# Fitting a minibinder to an archaeal ATP-dependent zinc protease

A helical methionine, ringed by four aromatic side chains of the binder, marks this site on an archaeal ATP-dependent zinc protease. All structures and binding effects here are computed estimates that experiments would have to confirm.

Target sequence: MDDSRKKIIGLVELIRVIGKKKSVLKKALVDTGATRTCVDMKLAGRVGLGPVVSSVRIKNKRGHAGYDRRPVVKGIVEIQGLRIPLEMSLEDRSHMAYKVLLGRDALFGKFIVDVSRTHSSNKIKDTN

Starting binder, 63 residues: MKKIKFSKEDKYIYKFFKKYIKGMSKEEVKEFLDFLKSMGDFKNKKFKKVFKLLLKVVKKRLK

The predicted pose of the binder on its target:
């Protein structure tokens, strides 16, 4: 039975973000502390992620009044040849090194995270 | 507006995209227009009115 054979993913992984308009290769940061994968707003628009299906609240650190929400869009990411349909939150990551943060929703049941791997196992360059 | 049902979620999604659009150049807005059209398709019933209004915001920016 092969469902116990999870693939190994590092802390940075080269993935394909697949939308209605096109797909692009991006280095993604793997974050087991995040429940939901998030994607930069400009990248989402460029590849054509969607539709928006919901929104999520972002907790303030101290629980003070005022909160932020992020739209959630449908899309597909391909990781090591595995196509994973996801509902991803959007945010402005224009100033961040990684335009995609892979959360537990992308990893569950499919990947084991090897923290000793600090870069992509593929030689493919980030297409930006 | 006849008793329009703009939920709290609708308002937050509207404000999120409107703020983002406000920070864009005209060229960035043009690229974003196609994204909004796909979201404002009347087949996306849950947020249909939100994206219809956002399309007006974008079109005003492009005049």

That methionine is the target's Met41, and its neighbours are the binder's Phe16, Phe17, Tyr20 and Phe32. The site also includes the target's loop from Gly48 to Val52 and its strands around Ser55 and Arg69. Every mutation below is in the binder.

## 1. Phe47→Leu

Phe47, in a binder loop, rests against target Val52, Val53 and Ser54. What happens with leucine there?

Result: The variant is predicted to bind worse than the start. No reliable pose emerges, so a need for the broad ring is only a guess.

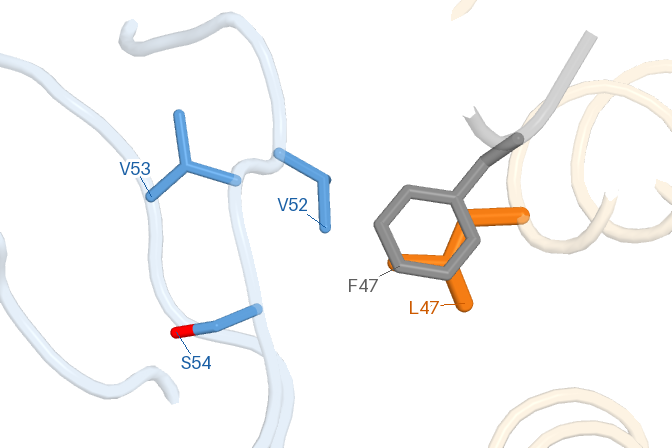
Phe47→Leu, with the old side chain gray, the new one orange, and target Val52, Val53 and Ser54 blue. The close-ups each come from a single predicted structure, whose polar contacts are dashed; the text follows the consensus of the predictions, so the two can differ.

## 2. Lys45→Asn

Binder loop residue Lys45 has no lasting contact with the target. How does asparagine compare?

Result: Predicted affinity increases, and the mutation is kept. Asn45 settles against target Pro51, while binder Asn44 leaves that proline and binder Ile13 leaves target Ser55. The shorter side chain may fit this loop more readily.

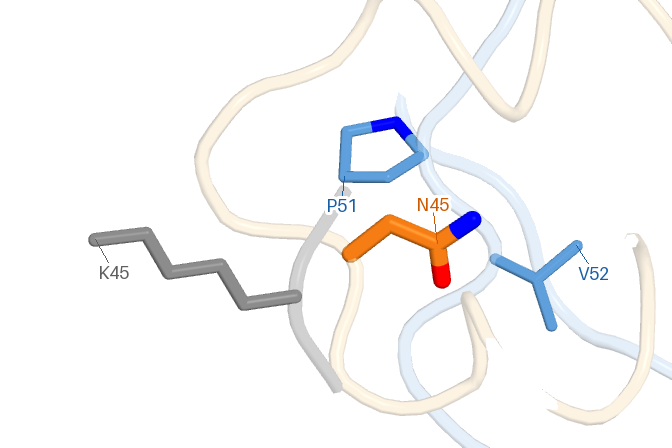
Lys45→Asn near target Pro51 and Val52, with the old binder laid onto the new pose.

## 3. Glu9→Tyr

On binder helix 1, Glu9 touches target Ser54 and hydrogen-bonds to the backbone and side chain of Ser55. What does tyrosine do?

Result: It scores below the best design so far. Tyr9 leans on target Arg69, which probably cannot repay the lost hydrogen bonds.

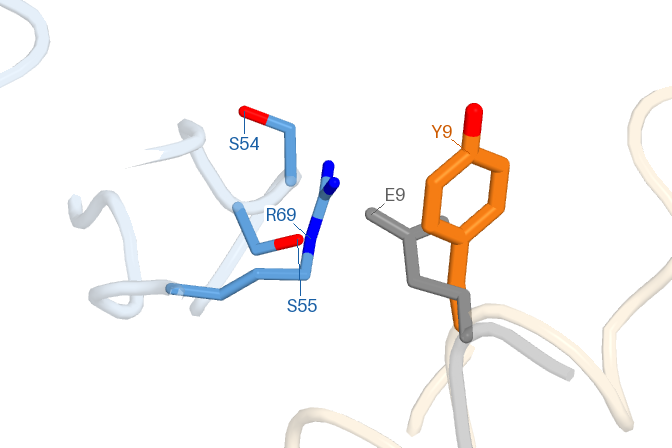
Glu9→Tyr with target Ser54, Ser55 and Arg69.

## 4. Phe35→Tyr

Phe35, on binder helix 2, covers target Ala44 and Gly45. What follows from adding a hydroxyl?

Result: This variant is predicted to bind better and is carried forward. Tyr35 retains both contacts, reaches target Gly48 and Leu49, and hydrogen-bonds to the Leu49 backbone, though binder Phe17 loses target Leu90. The hydroxyl likely anchors the ring to exposed main chain in the loop.

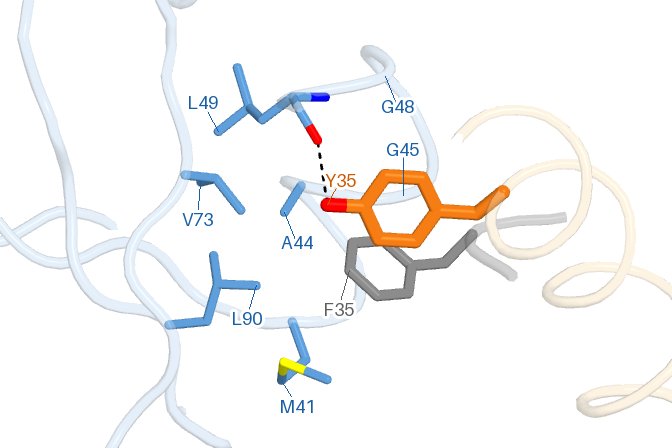
Phe35→Tyr with target Ala44, Gly45, Gly48 and Leu49.

## 5. Lys15→Tyr + Tyr35→Met

Lys15, on binder helix 1, has no regular target partner, whereas Tyr35 spans target Ala44, Gly45, Gly48 and Leu49. How does changing both turn out?

Result: Predicted affinity decreases. Tyr15 finds no partner either, and Met35 touches target Met41 and Gly45 without bonding to Leu49. That loss is a plausible cause, but other contacts shift too, and this variant cannot separate the mutations.

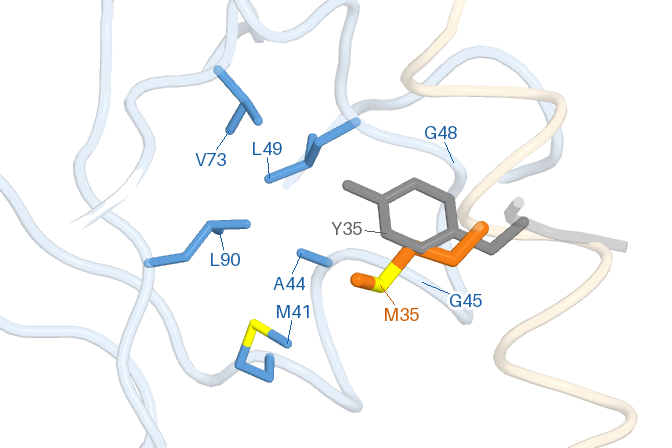
Tyr35→Met with target Met41, Gly45 and Leu49.

## 6. Phe32→Tyr

Phe32, on binder helix 2, only grazes target Met41. How does tyrosine fare?

Result: It scores above the best design so far and is retained. Tyr32 hydrogen-bonds to the backbone of target Met41 and lies against Gly45, apparently giving a loosely placed ring a defined attachment.

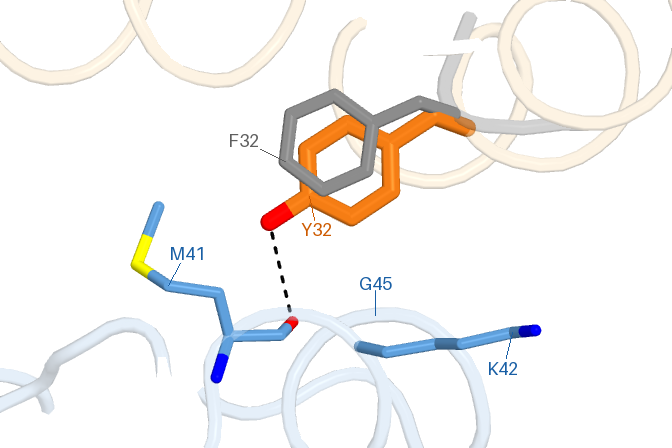
Phe32→Tyr beside target Met41, Lys42 and Gly45.

## 7. Phe16→Leu + Tyr20→His

On binder helix 1, Phe16 contacts target Met41, Arg70 and Pro71. Binder Tyr20 touches target Met41 and Asp92 and hydrogen-bonds to the Lys42 backbone. What do two smaller side chains do?

Result: The variant is predicted to bind far worse. Leu16 trades target Met41 for Arg69, while His20 touches target Met41 and Lys42 but lacks the hydrogen bond and the Asp92 contact. Either mutation could loosen the fit around Met41.

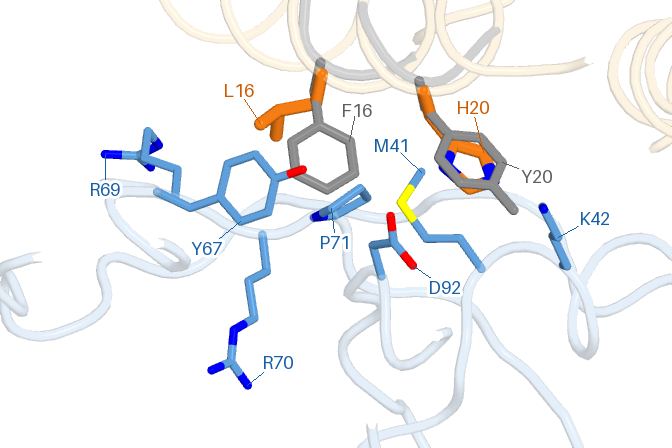
Phe16→Leu + Tyr20→His with target Met41, Lys42, Arg69, Pro71 and Asp92.

## 8. Met39→Gln

Met39, on binder helix 2, lies against target Pro51 and Val52. What if it becomes polar?

Result: Predicted affinity is about the same, so Met39 stays. Gln39 still touches target Pro51 and hydrogen-bonds to the backbones of Leu49 and Val52. The cost of stripping water from its amide may cancel that gain.

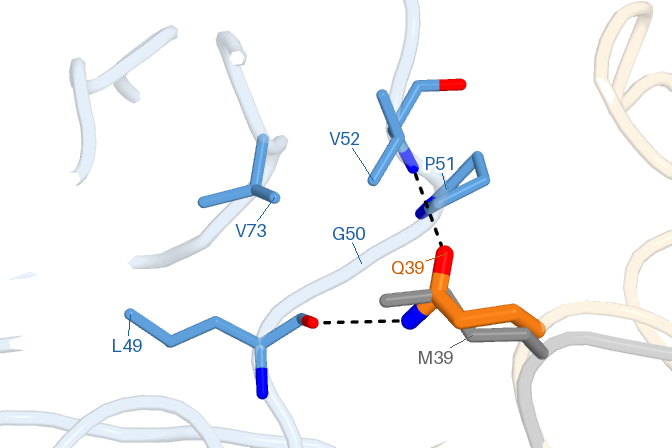
Met39→Gln with target Leu49, Pro51 and Val52.

## 9. Met24→Leu + Phe42→Asp

Both positions are in binder loops: Met24 makes no consistent target contact, and Phe42 touches target Lys20, Gly50 and Pro51. How does this pair of mutations compare?

Result: Predicted affinity increases, and both are carried forward. Asp42 forms a salt bridge with target Lys20, Leu24 remains unengaged, and binder Phe17 loses target Val52. Charge pairing is a plausible explanation, but neither mutation is tested alone.

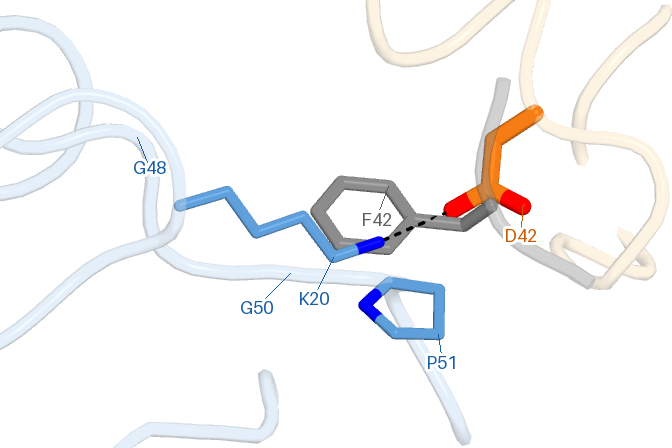
Phe42→Asp with target Lys20, Gly50 and Pro51.

## 10. Phe17→Met + Glu28→Asp

Phe17, on binder helix 1, sits against target Met41 and Pro71. Glu28, on binder helix 2, just brushes target Lys42. What do a flexible chain and a shorter acid bring?

Result: The variant scores about level with the best design so far and is not kept. Met17 touches only target Met41, while Asp28 forms a salt bridge with target Lys42. Gains and losses, here and elsewhere, may balance.

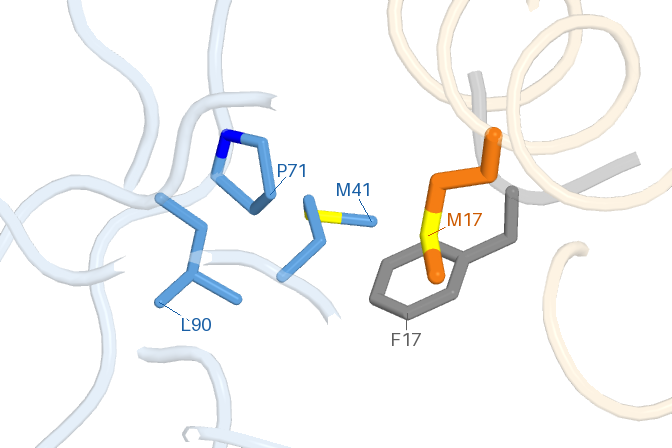
Phe17→Met with target Met41, Pro71 and Leu90.

## 11. Asn45→Tyr + Lys46→Tyr

In a binder loop, Asn45 rests on target Pro51, and Lys46 skims target Val52 and Val53. What happens with two tyrosines?

Result: This design is predicted to bind worse. Tyr45 touches target Pro51 and Val52 and hydrogen-bonds to the latter's backbone, while Tyr46 has no stable partner. These contacts do not explain the decline.

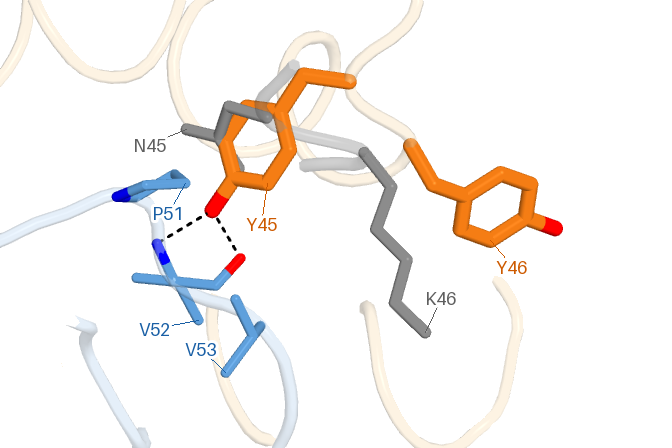
Asn45→Tyr + Lys46→Tyr with target Pro51, Val52 and Val53.

## 12. Asn44→Glu

Binder loop residue Asn44 hardly reaches target Pro51. Does a negative charge matter here?

Result: Predicted binding is essentially unchanged, and Asn44 stays. Glu44 is just as marginal against target Pro51 and seems to find no charged partner.

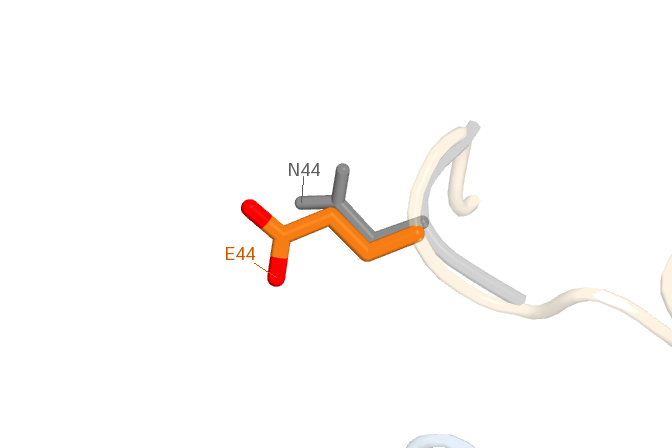
Asn44→Glu, with no target residue close enough to draw.

## 13. Tyr12→His

Tyr12, on binder helix 1, lies along target Arg69. How does histidine compare?

Result: The two score about equally, so Tyr12 remains. His12 keeps the contact and adds a hydrogen bond to target Arg69, perhaps offset by binder Glu9 packing less against target Ser55.

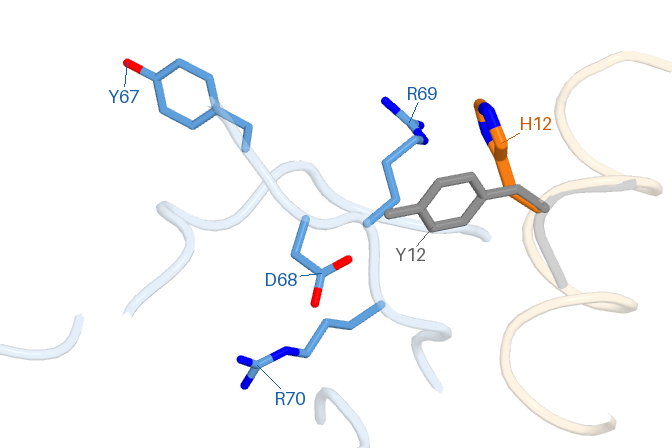
Tyr12→His with target Tyr67, Asp68, Arg69 and Arg70.

## 14. Tyr20→Gln

Binder Tyr20 contacts target Met41 and Asp92 and bonds to the Lys42 backbone. What does glutamine do in its place?

Result: Predicted affinity decreases. Gln20 retains only target Met41, which binder Phe17 now loses. As with histidine, the side chain may be too short to reproduce tyrosine's contacts.

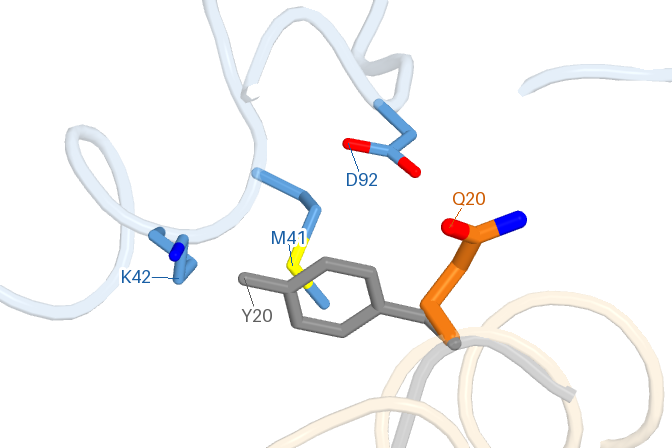
Tyr20→Gln with target Met41, Lys42 and Asp92.

## 15. Tyr35→Met

Binder Tyr35 covers target Ala44, Gly45, Gly48 and Leu49. How does methionine fare as the sole mutation?

Result: It scores far below the best design so far. Met35 reaches target Ala44 and Gly45 but loses the loop contacts and the Leu49 hydrogen bond, supporting the idea that tyrosine is an anchor here.

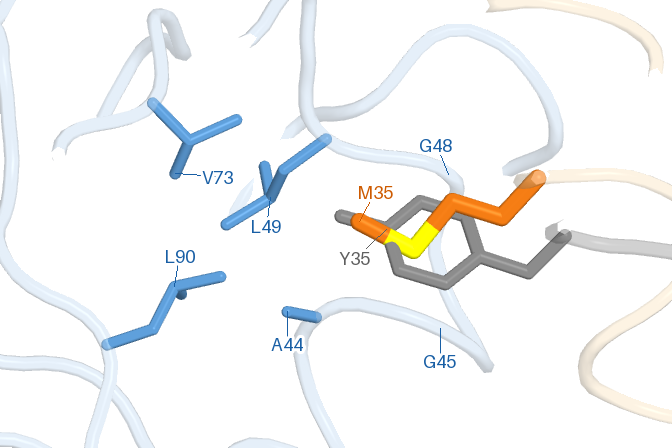
Tyr35→Met with target Ala44, Gly45, Gly48 and Leu49.

## 16. Asn44→Ala

Binder Asn44 makes only glancing contact with target Pro51. What if it is trimmed to alanine?

Result: Predicted affinity holds roughly steady, and the mutation is not adopted. Ala44 also grazes target Pro51. Together with the glutamate variant, this suggests the side chain contributes little.

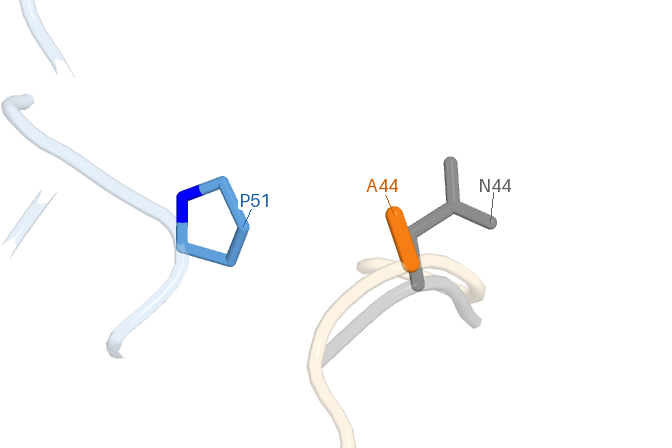
Asn44→Ala near target Pro51.

## 17. Tyr35→Met + Asp42→Trp

Binder Tyr35 hydrogen-bonds to target Leu49, and binder Asp42 pairs with target Lys20. What comes of making both more hydrophobic?

Result: The variant is predicted to bind worse. Met35 touches target Met41 and Gly45, and Trp42 lies on target Lys20 and Pro51. The Leu49 bond and salt bridge disappear, as do the hydrogen bonds from binder Tyr20 and Tyr32. The drop is smaller than with Met35 alone, so tryptophan's packing may partly compensate.

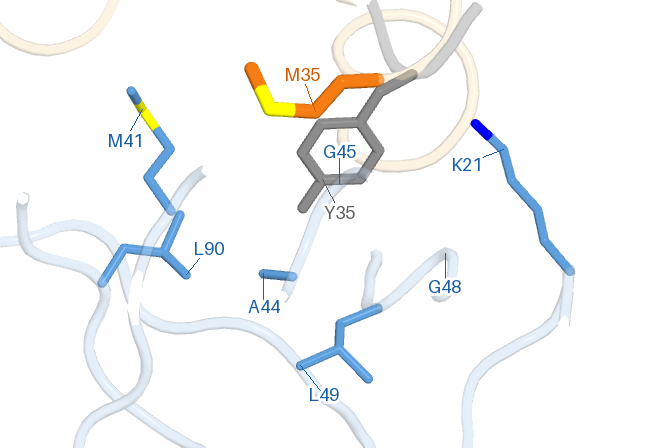
Tyr35→Met with target Met41, Gly45, Gly48 and Leu49.

## 18. Phe16→Leu

Binder Phe16 sits against target Met41, Arg70 and Pro71. What does leucine do by itself?

Result: It scores about the same, and Phe16 stays. Leu16 still touches target Met41 and Pro71, which seems sufficient. This points to His20, or the combination, as the problem in variant 7, although the surrounding design has since changed.

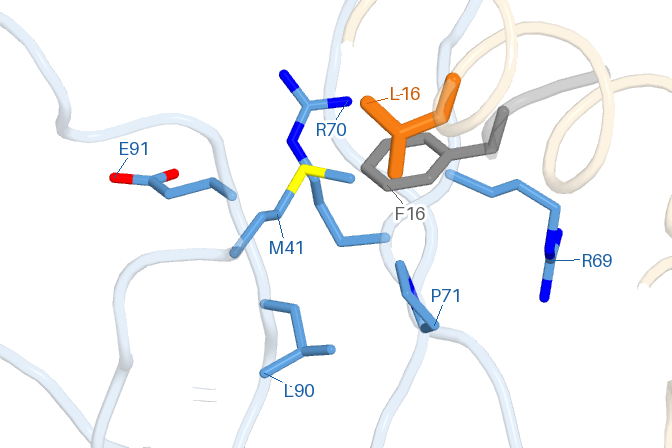
Phe16→Leu with target Met41, Arg70 and Pro71.

## The overall best design

Variant 9 is the best overall and is predicted to bind far better than the start. It carries Met24→Leu + Phe32→Tyr + Phe35→Tyr + Phe42→Asp + Lys45→Asn.

Final sequence: MKKIKFSKEDKYIYKFFKKYIKGLSKEEVKEYLDYLKSMGDDKNNKFKKVFKLLLKVVKKRLK

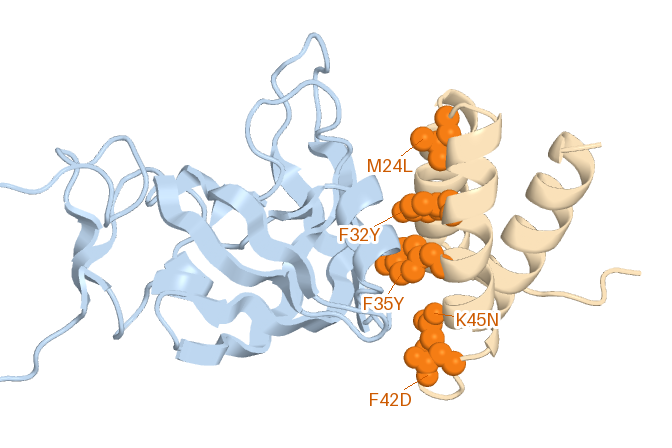
The final complex, with the target pale blue, the binder pale orange, and side chains that differ from the start as orange spheres.

## What this target wants

The predictions favor tyrosines at binder positions 20, 32 and 35, each combining packing with a hydrogen bond to the target backbone, at Lys42, Met41 and Leu49 respectively. Hydrophobic side chains at binder positions 16 and 17 cover target Met41 and Pro71, with leucine tolerated at 16.

Elsewhere they favor binder Glu9 bonding to target Ser55, binder Phe47 along target Val52 to Ser54, and a compact Asn45 against target Pro51. Binder Asp42 opposite target Lys20 is favored together with binder Leu24. Binder positions 12, 39 and 44 tolerate the substitutions tried.

They argue against methionine at binder position 35, shorter polar residues at 20, tyrosine at 9, leucine at 47, and paired tyrosines at 45 and 46.